# Antibody Fv designs against a bacterial cold-shock protein

The target, a bacterial cold-shock protein: METGIVKWFNDAKGYGFISSDSGGADLYASSSEIKDGSHTLRESQRVSFVVKVGPEGKQQATNIQPL

The starting Fv (each chain numbered sequentially, with H: and L: marking heavy and light residues and target residues left unprefixed): VH: QVQLVQSGAEVKKPGSSVKVSCKASGGTIKHFFVSWVRQAPGQGLEWMGWILLIFSKINYAQKFQGRVIITADESSNTAYMELNSLKSEDTAVYYCAKADIDVDLYTGTILISGFDIWGQGTMVTVSS VL: DIVLTQTPLSLPVSLGDQASISCRSSQSLVNSDGETFLHWYLQKPGQSPKLLIYKVSNRASGVPDRFSGSGSGTDFTLKISRVEAEDLGVYFCSQTSSLNTITFGAGTKLELK

Co-folded model of the target and the binder:
Amino acid sequence: METGIVKWFNDAKGYGFISSDSGGADLYASSSEIKDGSHTLRESQRVSFVVKVGPEGKQQATNIQPL
Amino acid sequence: QVQLVQSGAEVKKPGSSVKVSCKASGGTIKHFFVSWVRQAPGQGLEWMGWILLIFSKINYAQKFQGRVIITADESSNTAYMELNSLKSEDTAVYYCAKADIDVDLYTGTILISGFDIWGQGTMVTVSS
Amino acid sequence: DIVLTQTPLSLPVSLGDQASISCRSSQSLVNSDGETFLHWYLQKPGQSPKLLIYKVSNRASGVPDRFSGSGSGTDFTLKISRVEAEDLGVYFCSQTSSLNTITFGAGTKLELK
């Protein structure tokens, strides 16, 4: 489990990116992974998440919960 | 609605530099791509590079690598393109253009959409 | 670089004609999720380019429905069902399928006979 900050999120398209507190590349975040029922995030919102390796080895944020 | 307003025309000597500004209004410049595209007289469009400030990413067309510097300033909502070591063949209209952030839904990779808003263009003339 | 080849380079028309412009890509413009990043612009004399169609077939805001785009893979077409005077100018296709290289076709000049 990691923590970080939402960098950008597009409500209409249902995706965005999270910057991990531990550094590294920004992580793709789908609205389907937001586990508080809202399916949306706000820029600068603090979140917890699990990093999963997706297609072609790209890392993504999963099990996203607002803090 | 986003608008892009560029600085005025410039006349430059060979070997000098030019810096063109592109001020955004009606939107926050850090949330979209700003791309620079030039057009020599009677010619087509040539992409020079882009900046995506929210992710601190910059990319240059290989032809201009080492001569072009693209920056943006969030506090002034303004992007800049500086072209160094000017030659007569750099005479062109220079445009800034906005594109929305898009994403490949399979890989999560950032993609660039079409350029939906363009500045009015800045004529740069390089002559001795 | 991905080369975009437009045909024809000049298209003389009468007002009210249909017009069709082709753009062919040196490689597929389809991404992993099936989206295709081919766009069309119109540059009227003395003006900046304006987006007409994005991602093959989507009309940009304020673009009349007489403009339509189609195609797949490497072959793309822009159609104008009835040419009006404000449609005259140079049409460019462009691709953004790669962040590292953005390219434009050489342009097609739509002009009166």

All structures here are computed, and each effect on binding is a prediction drawn from the modelled interface, not a measurement.

Design 1. Three CDR-H3 edits, V to T at position H:103, Y to R at H:106 and G to A at H:108, give a large predicted loss against the starting Fv, which remains the incumbent. Originally H:V103 lies against Y15, F17 and Y28, with a backbone hydrogen bond to Y15, while H:Y106 rests on P55 and H:G108 grazes F17 and Y28. The variant has no reliable pose. A hydroxyl among those aromatic rings may be costly, though no edit is tested alone.

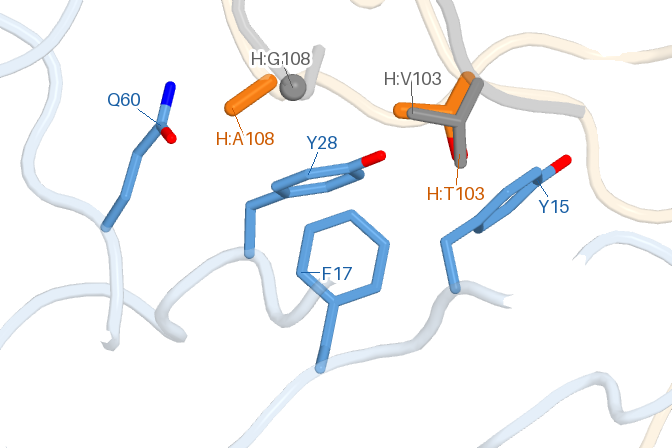
H:V103T and H:G108A near Y15, F17, Y28 and Q60, with old side chains gray, new ones orange and target residues blue. Each close-up shows one of several predicted models, with close polar atoms joined by dashes; only those that persist from model to model count as bonds in the text.

Design 2. With I to F at position H:101, T to E at H:109 and I to D at H:110, the design scores far below the incumbent. The two isoleucines cover W8 and F17 respectively, whereas H:T109 only brushes K58. No convincing complex emerges, but a carboxylate against the face of F17 is a plausible liability.

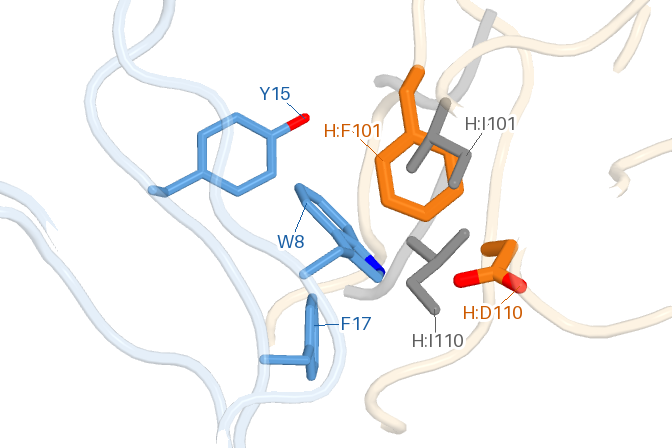
H:I101F and H:I110D with W8, Y15 and F17.

Design 3. Changing F to I at position H:55, in CDR-H2, and Y to R at H:106 is predicted to weaken binding greatly. The edits remove the rings that meet K7, F17 and D26 (H:F55) and P55 (H:Y106), and the binder cannot be placed with confidence. Arginine at H:106 is shared with design 1, which makes it a suspect without proving the case.

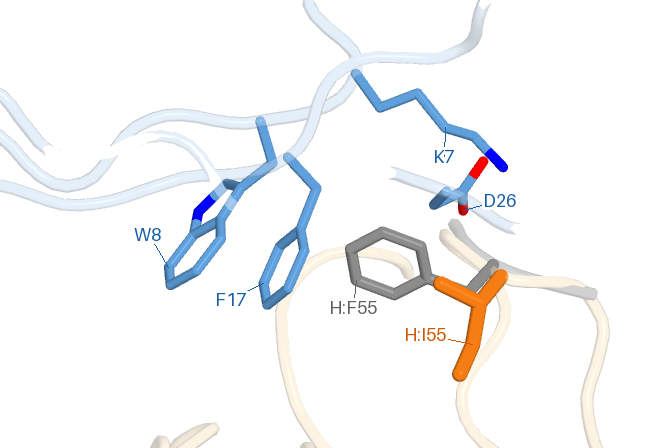
H:F55I with K7, W8, F17 and D26.

Design 4. I to L at position H:101 and D to P at H:102 are together expected to reduce affinity. The binder docks differently: H:L101 leaves W8 for Y15 and F17, with a backbone hydrogen bond to Y15. H:P102 only skims Y28, where the aspartate had hydrogen-bonded to Y15. Proline removes that polar side chain and constrains the backbone, which may reshape CDR-H3.

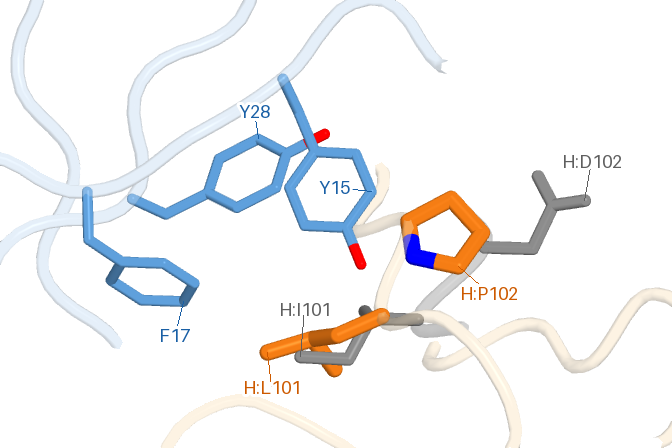
H:I101L and H:D102P with Y15, F17 and Y28, the old binder laid onto the new pose.

Design 5. The pairing of H to Q at position H:31, in CDR-H1, with T to I at H:109 scores below the incumbent. Glutamine preserves the hydrogen bond to E43, and H:109 stays at the fringe of K58. However, the neighbouring H:K30 loses its salt bridge to E43, a likely contributor to the drop.

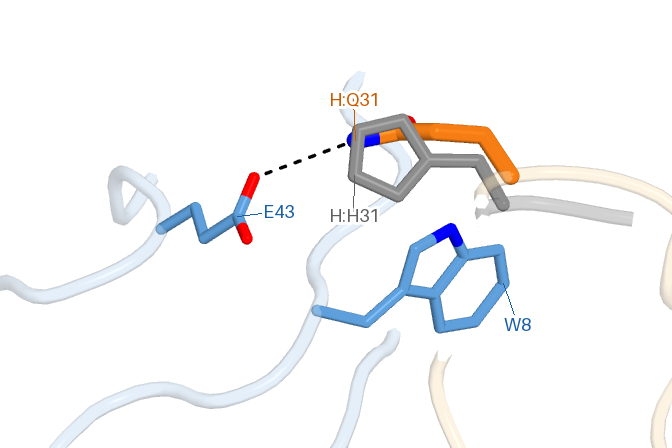
H:H31Q with W8 and E43.

Design 6. K to L at position H:30, F to W at H:55 and L to N at H:105 bring a predicted loss. The pose changes, and H:L30, unable to form the E43 salt bridge, ends up just within reach of D26. H:W55 moves from K7, F17 and D26 to Y28 and K58, while H:105 trades nonpolar contact with Y15 for a hydrogen bond to S32. The new contacts apparently do not repay the old.

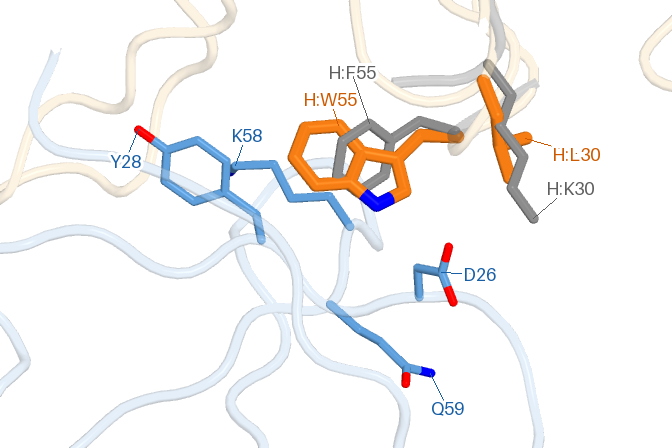
H:F55W and H:K30L with D26, Y28, K58 and Q59, the old binder laid onto the new pose.

Design 7. I to L at position H:101, Y to I at H:106 and I to L at H:110 are predicted to diminish binding sharply. The original residues meet W8, P55 and F17 respectively, and the variant finds no dependable pose. All three replacements are hydrophobic, so shape seems to matter as well as nonpolar character.

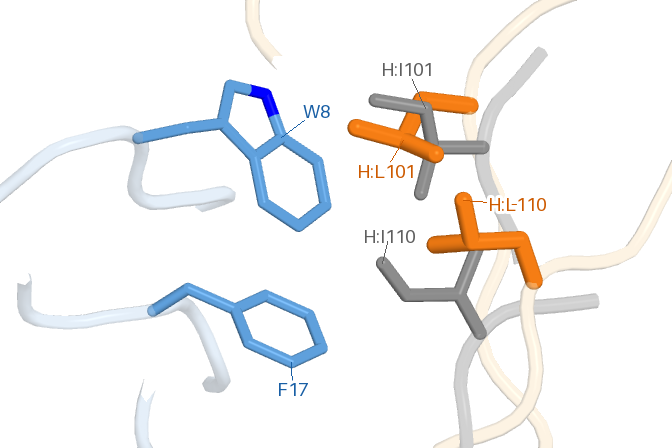
H:I101L and H:I110L with W8 and F17.

Design 8. G to F at position H:108, with F to Y at L:37 in CDR-L1, gives a predicted gain and becomes the incumbent. Where glycine hardly reached F17 and Y28, phenylalanine nestles against Y28, K58, Q59 and Q60, a surface whose ring and long side chains suit an aromatic partner. H:F55 adds W8, H:L105 adds Y28, and H:Y106 exchanges P55 for a backbone hydrogen bond to K58. L:37 has no consistent target contact before or after, so the new ring is the likelier cause, although the two edits are not separated.

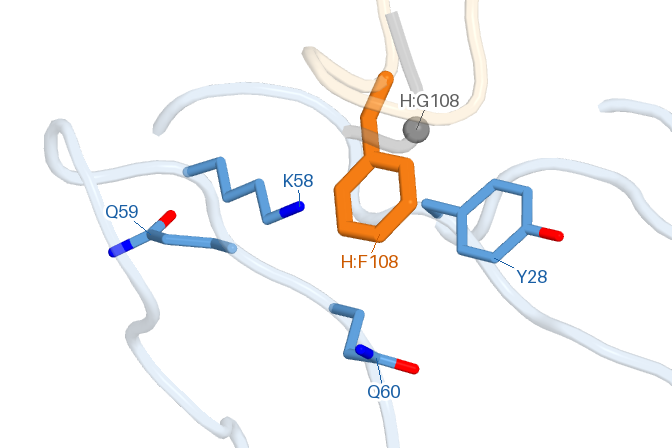
H:G108F with Y28, K58, Q59 and Q60.

Design 9. H to E at position H:31 and D to Y at H:102 score far below the new incumbent. There, H:H31 hydrogen-bonds to E43, and H:D102 both forms a salt bridge with K13 and hydrogen-bonds to Y15. The variant yields no trustworthy pose. Charge offers an explanation, since glutamate should repel E43 and tyrosine cannot form an ion pair with K13.

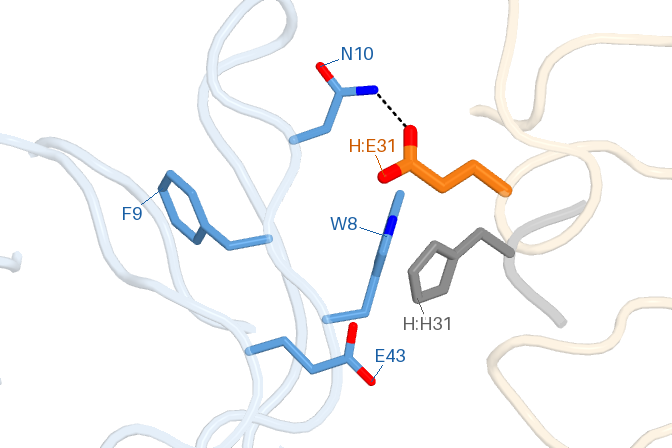
H:H31E with W8, F9, N10 and E43.

Design 10. Combining K to Y at position H:30, D to K at H:102 and V to F at H:103 is expected to reduce affinity severely. The edits remove the charges that pair with E43 and K13, put a positive charge near K13, and enlarge the residue seated among Y15, F17 and Y28. Any of these might explain why the complex is left unresolved.

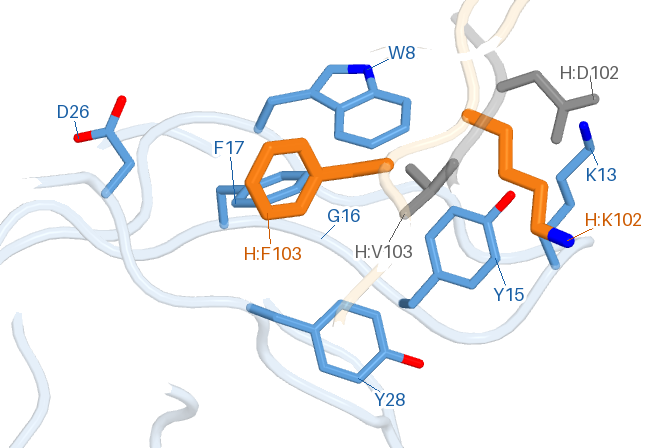
H:V103F and H:D102K with K13, Y15, F17 and Y28, the variant laid onto the earlier design's pose.

Design 11. F to L at position H:55 and L to R at H:105 leave predicted binding about level, and the incumbent stays. H:L55 keeps K7 and F17 but gives up W8 and D26. H:R105 merely grazes Y28, where leucine covered both Y15 and Y28, and the H:Y106 backbone bond to K58 disappears. The contacts do not explain why these losses cost so little.

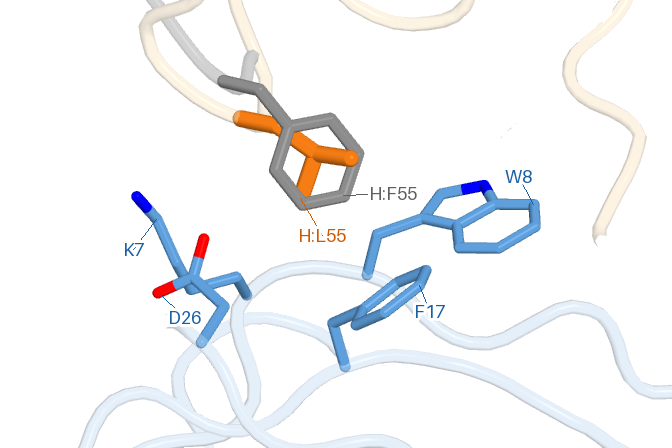
H:F55L with K7, W8, F17 and D26.

Design 12. With S to G at position H:56, T to S at H:107 and I to V at L:102, the design scores about the same as the incumbent and is not carried forward. H:56 in CDR-H2 and L:102 in CDR-L3 have no lasting target contact, and H:107 only brushes K58 as either residue. Trimming such peripheral side chains appears to be tolerated.

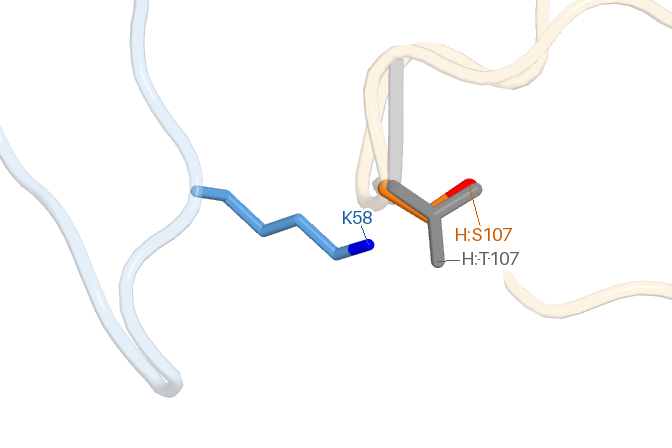
H:T107S with K58.

Design 13. G to A at position H:114, L to S at L:99 and I to V at L:102 are predicted to strengthen binding, and all three enter the incumbent. None of these CDR-H3 and CDR-L3 positions contacts the target consistently, before or after, yet H:V103 now reaches W8 as well. The effect is presumably indirect, perhaps through alanine stiffening the base of CDR-H3, but the contacts cannot establish this or single out one edit.

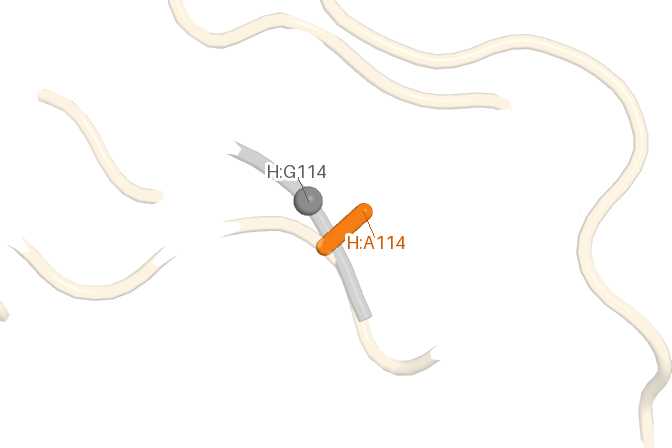
H:G114A, with no target residue close enough to be drawn.

Design 14. F to S at position H:55 and Y to T at H:106 are predicted to weaken binding relative to the updated incumbent. Serine makes only glancing contact with K7 and W8, where phenylalanine covered both along with F17, and H:T106 lacks the backbone bond to K58. H:I54 settles against W8, but H:V103 loses W8 and H:D102 loses its K13 salt bridge. The smaller polar residues probably leave the loops less well supported.

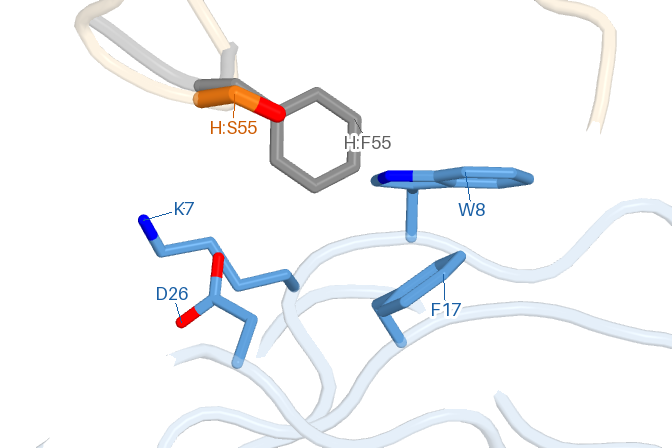
H:F55S with K7, W8, F17 and D26.

Design 15. D to E at position H:102, V to P at H:103 and F to P at H:108 produce a large predicted loss. They alter the partner of K13, the valine amid W8, Y15, F17 and Y28, and the ring spanning Y28 and K58 to Q60. No credible pose results. Glutamate keeps the charge, so two prolines distorting CDR-H3 are the more obvious suspects.

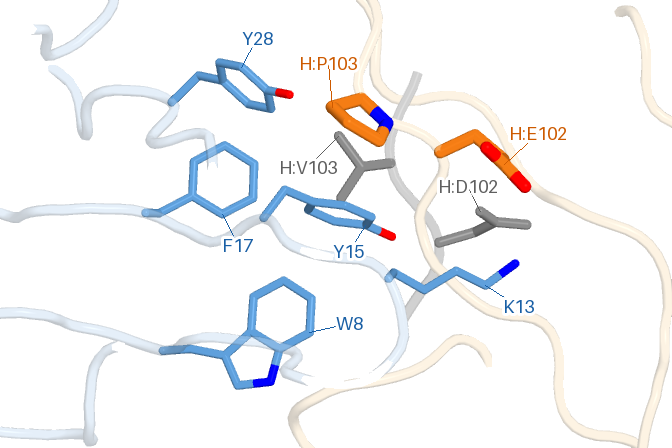
H:V103P and H:D102E with W8, K13, Y15, F17 and Y28.

Design 16. I to R at position H:54, Y to W at H:106 and I to F at H:110 score far below the incumbent. H:I54 lies only loosely near K7, W8 and E43, whereas arginine leans on K7, hydrogen-bonds to its backbone and forms a salt bridge with E43. H:W106 keeps the backbone bond to K58, H:F110 stays on F17, and H:V103 gains a backbone bond to Y15. These richer contacts do not account for the result, though crowding by three larger residues is possible.

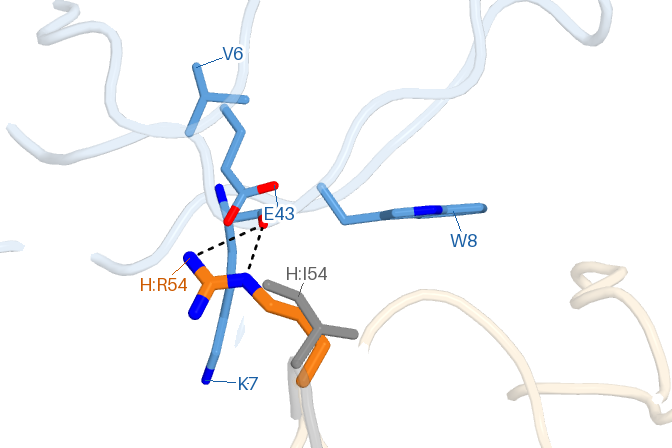
H:I54R with V6, K7, W8 and E43.

Design 17. F to Y at position H:55, I to N at H:101 and I to L at H:110 are expected to reduce affinity greatly. H:Y55 hydrogen-bonds to W8 and D26 but leaves F17, and H:N101 swaps contact with W8 for a backbone bond to Y15. H:L110 and H:I54 pick up W8, and H:D100 meets K13. Meanwhile H:V103 loses W8 and F17, and H:L105 loses Y15, suggesting that the added polar bonds do not compensate for unseating CDR-H3.

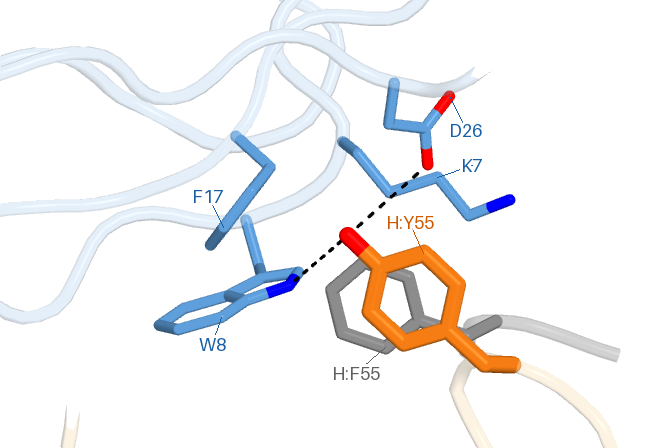
H:F55Y with K7, W8, F17 and D26.

Design 18. L to I at position H:105 and I to P at H:110 are predicted to diminish binding. Both keep their partners, Y15 and Y28 for H:105 and F17 for H:110. H:V103 gains a backbone bond to Y15 while H:Y106 loses its own to K58. This hints at a shifted loop, but the contacts explain the drop only weakly.

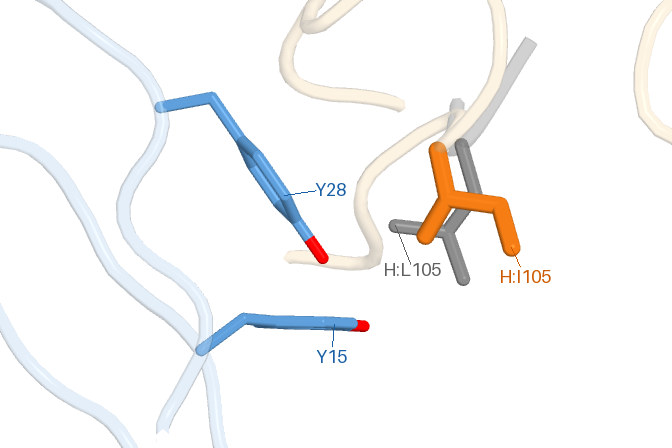
H:L105I with Y15 and Y28.

The best overall is design 13, which carries H:G108F, H:G114A, L:F37Y, L:L99S and L:I102V. It scores far above the starting Fv, with moderate confidence in its modelled interface.

Its sequence: VH: QVQLVQSGAEVKKPGSSVKVSCKASGGTIKHFFVSWVRQAPGQGLEWMGWILLIFSKINYAQKFQGRVIITADESSNTAYMELNSLKSEDTAVYYCAKADIDVDLYTFTILISAFDIWGQGTMVTVSS VL: DIVLTQTPLSLPVSLGDQASISCRSSQSLVNSDGETYLHWYLQKPGQSPKLLIYKVSNRASGVPDRFSGSGSGTDFTLKISRVEAEDLGVYFCSQTSSSNTVTFGAGTKLELK

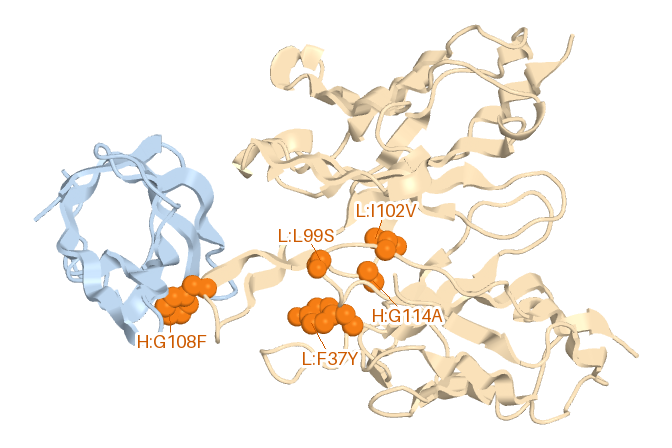
The whole final complex, with the target pale blue, the binder pale orange and side chains that differ from the start as orange spheres.

The predictions favor a binder that covers the aromatic strand residues W8, Y15, F17 and Y28 with well-fitted nonpolar side chains. A compact valine at H:103 meets all four, flanked by isoleucines at H:101 and H:110 and leucine at H:105. Phenylalanine at H:108 extends the interface over Y28, K58, Q59 and Q60, and phenylalanine at H:55 covers K7, W8 and F17. On the target's loops, the models favor complementary polar partners: H:K30 and H:H31 for E43, and H:D102 for K13. Tyrosine is preferred at H:106, where it makes a backbone hydrogen bond to K58.

There appears to be latitude at H:56 and H:107, and for leucine at H:55 paired with arginine at H:105. Positions outside the contact surface may also offer predicted gains. The predictions argue against prolines in the contacting stretch of CDR-H3, polar replacements for H:I101, H:V103 or H:I110, like charges facing E43 or K13, and adding bulk or hydrogen bonds indiscriminately. Because every design combines edits, these preferences are inferences rather than isolated effects.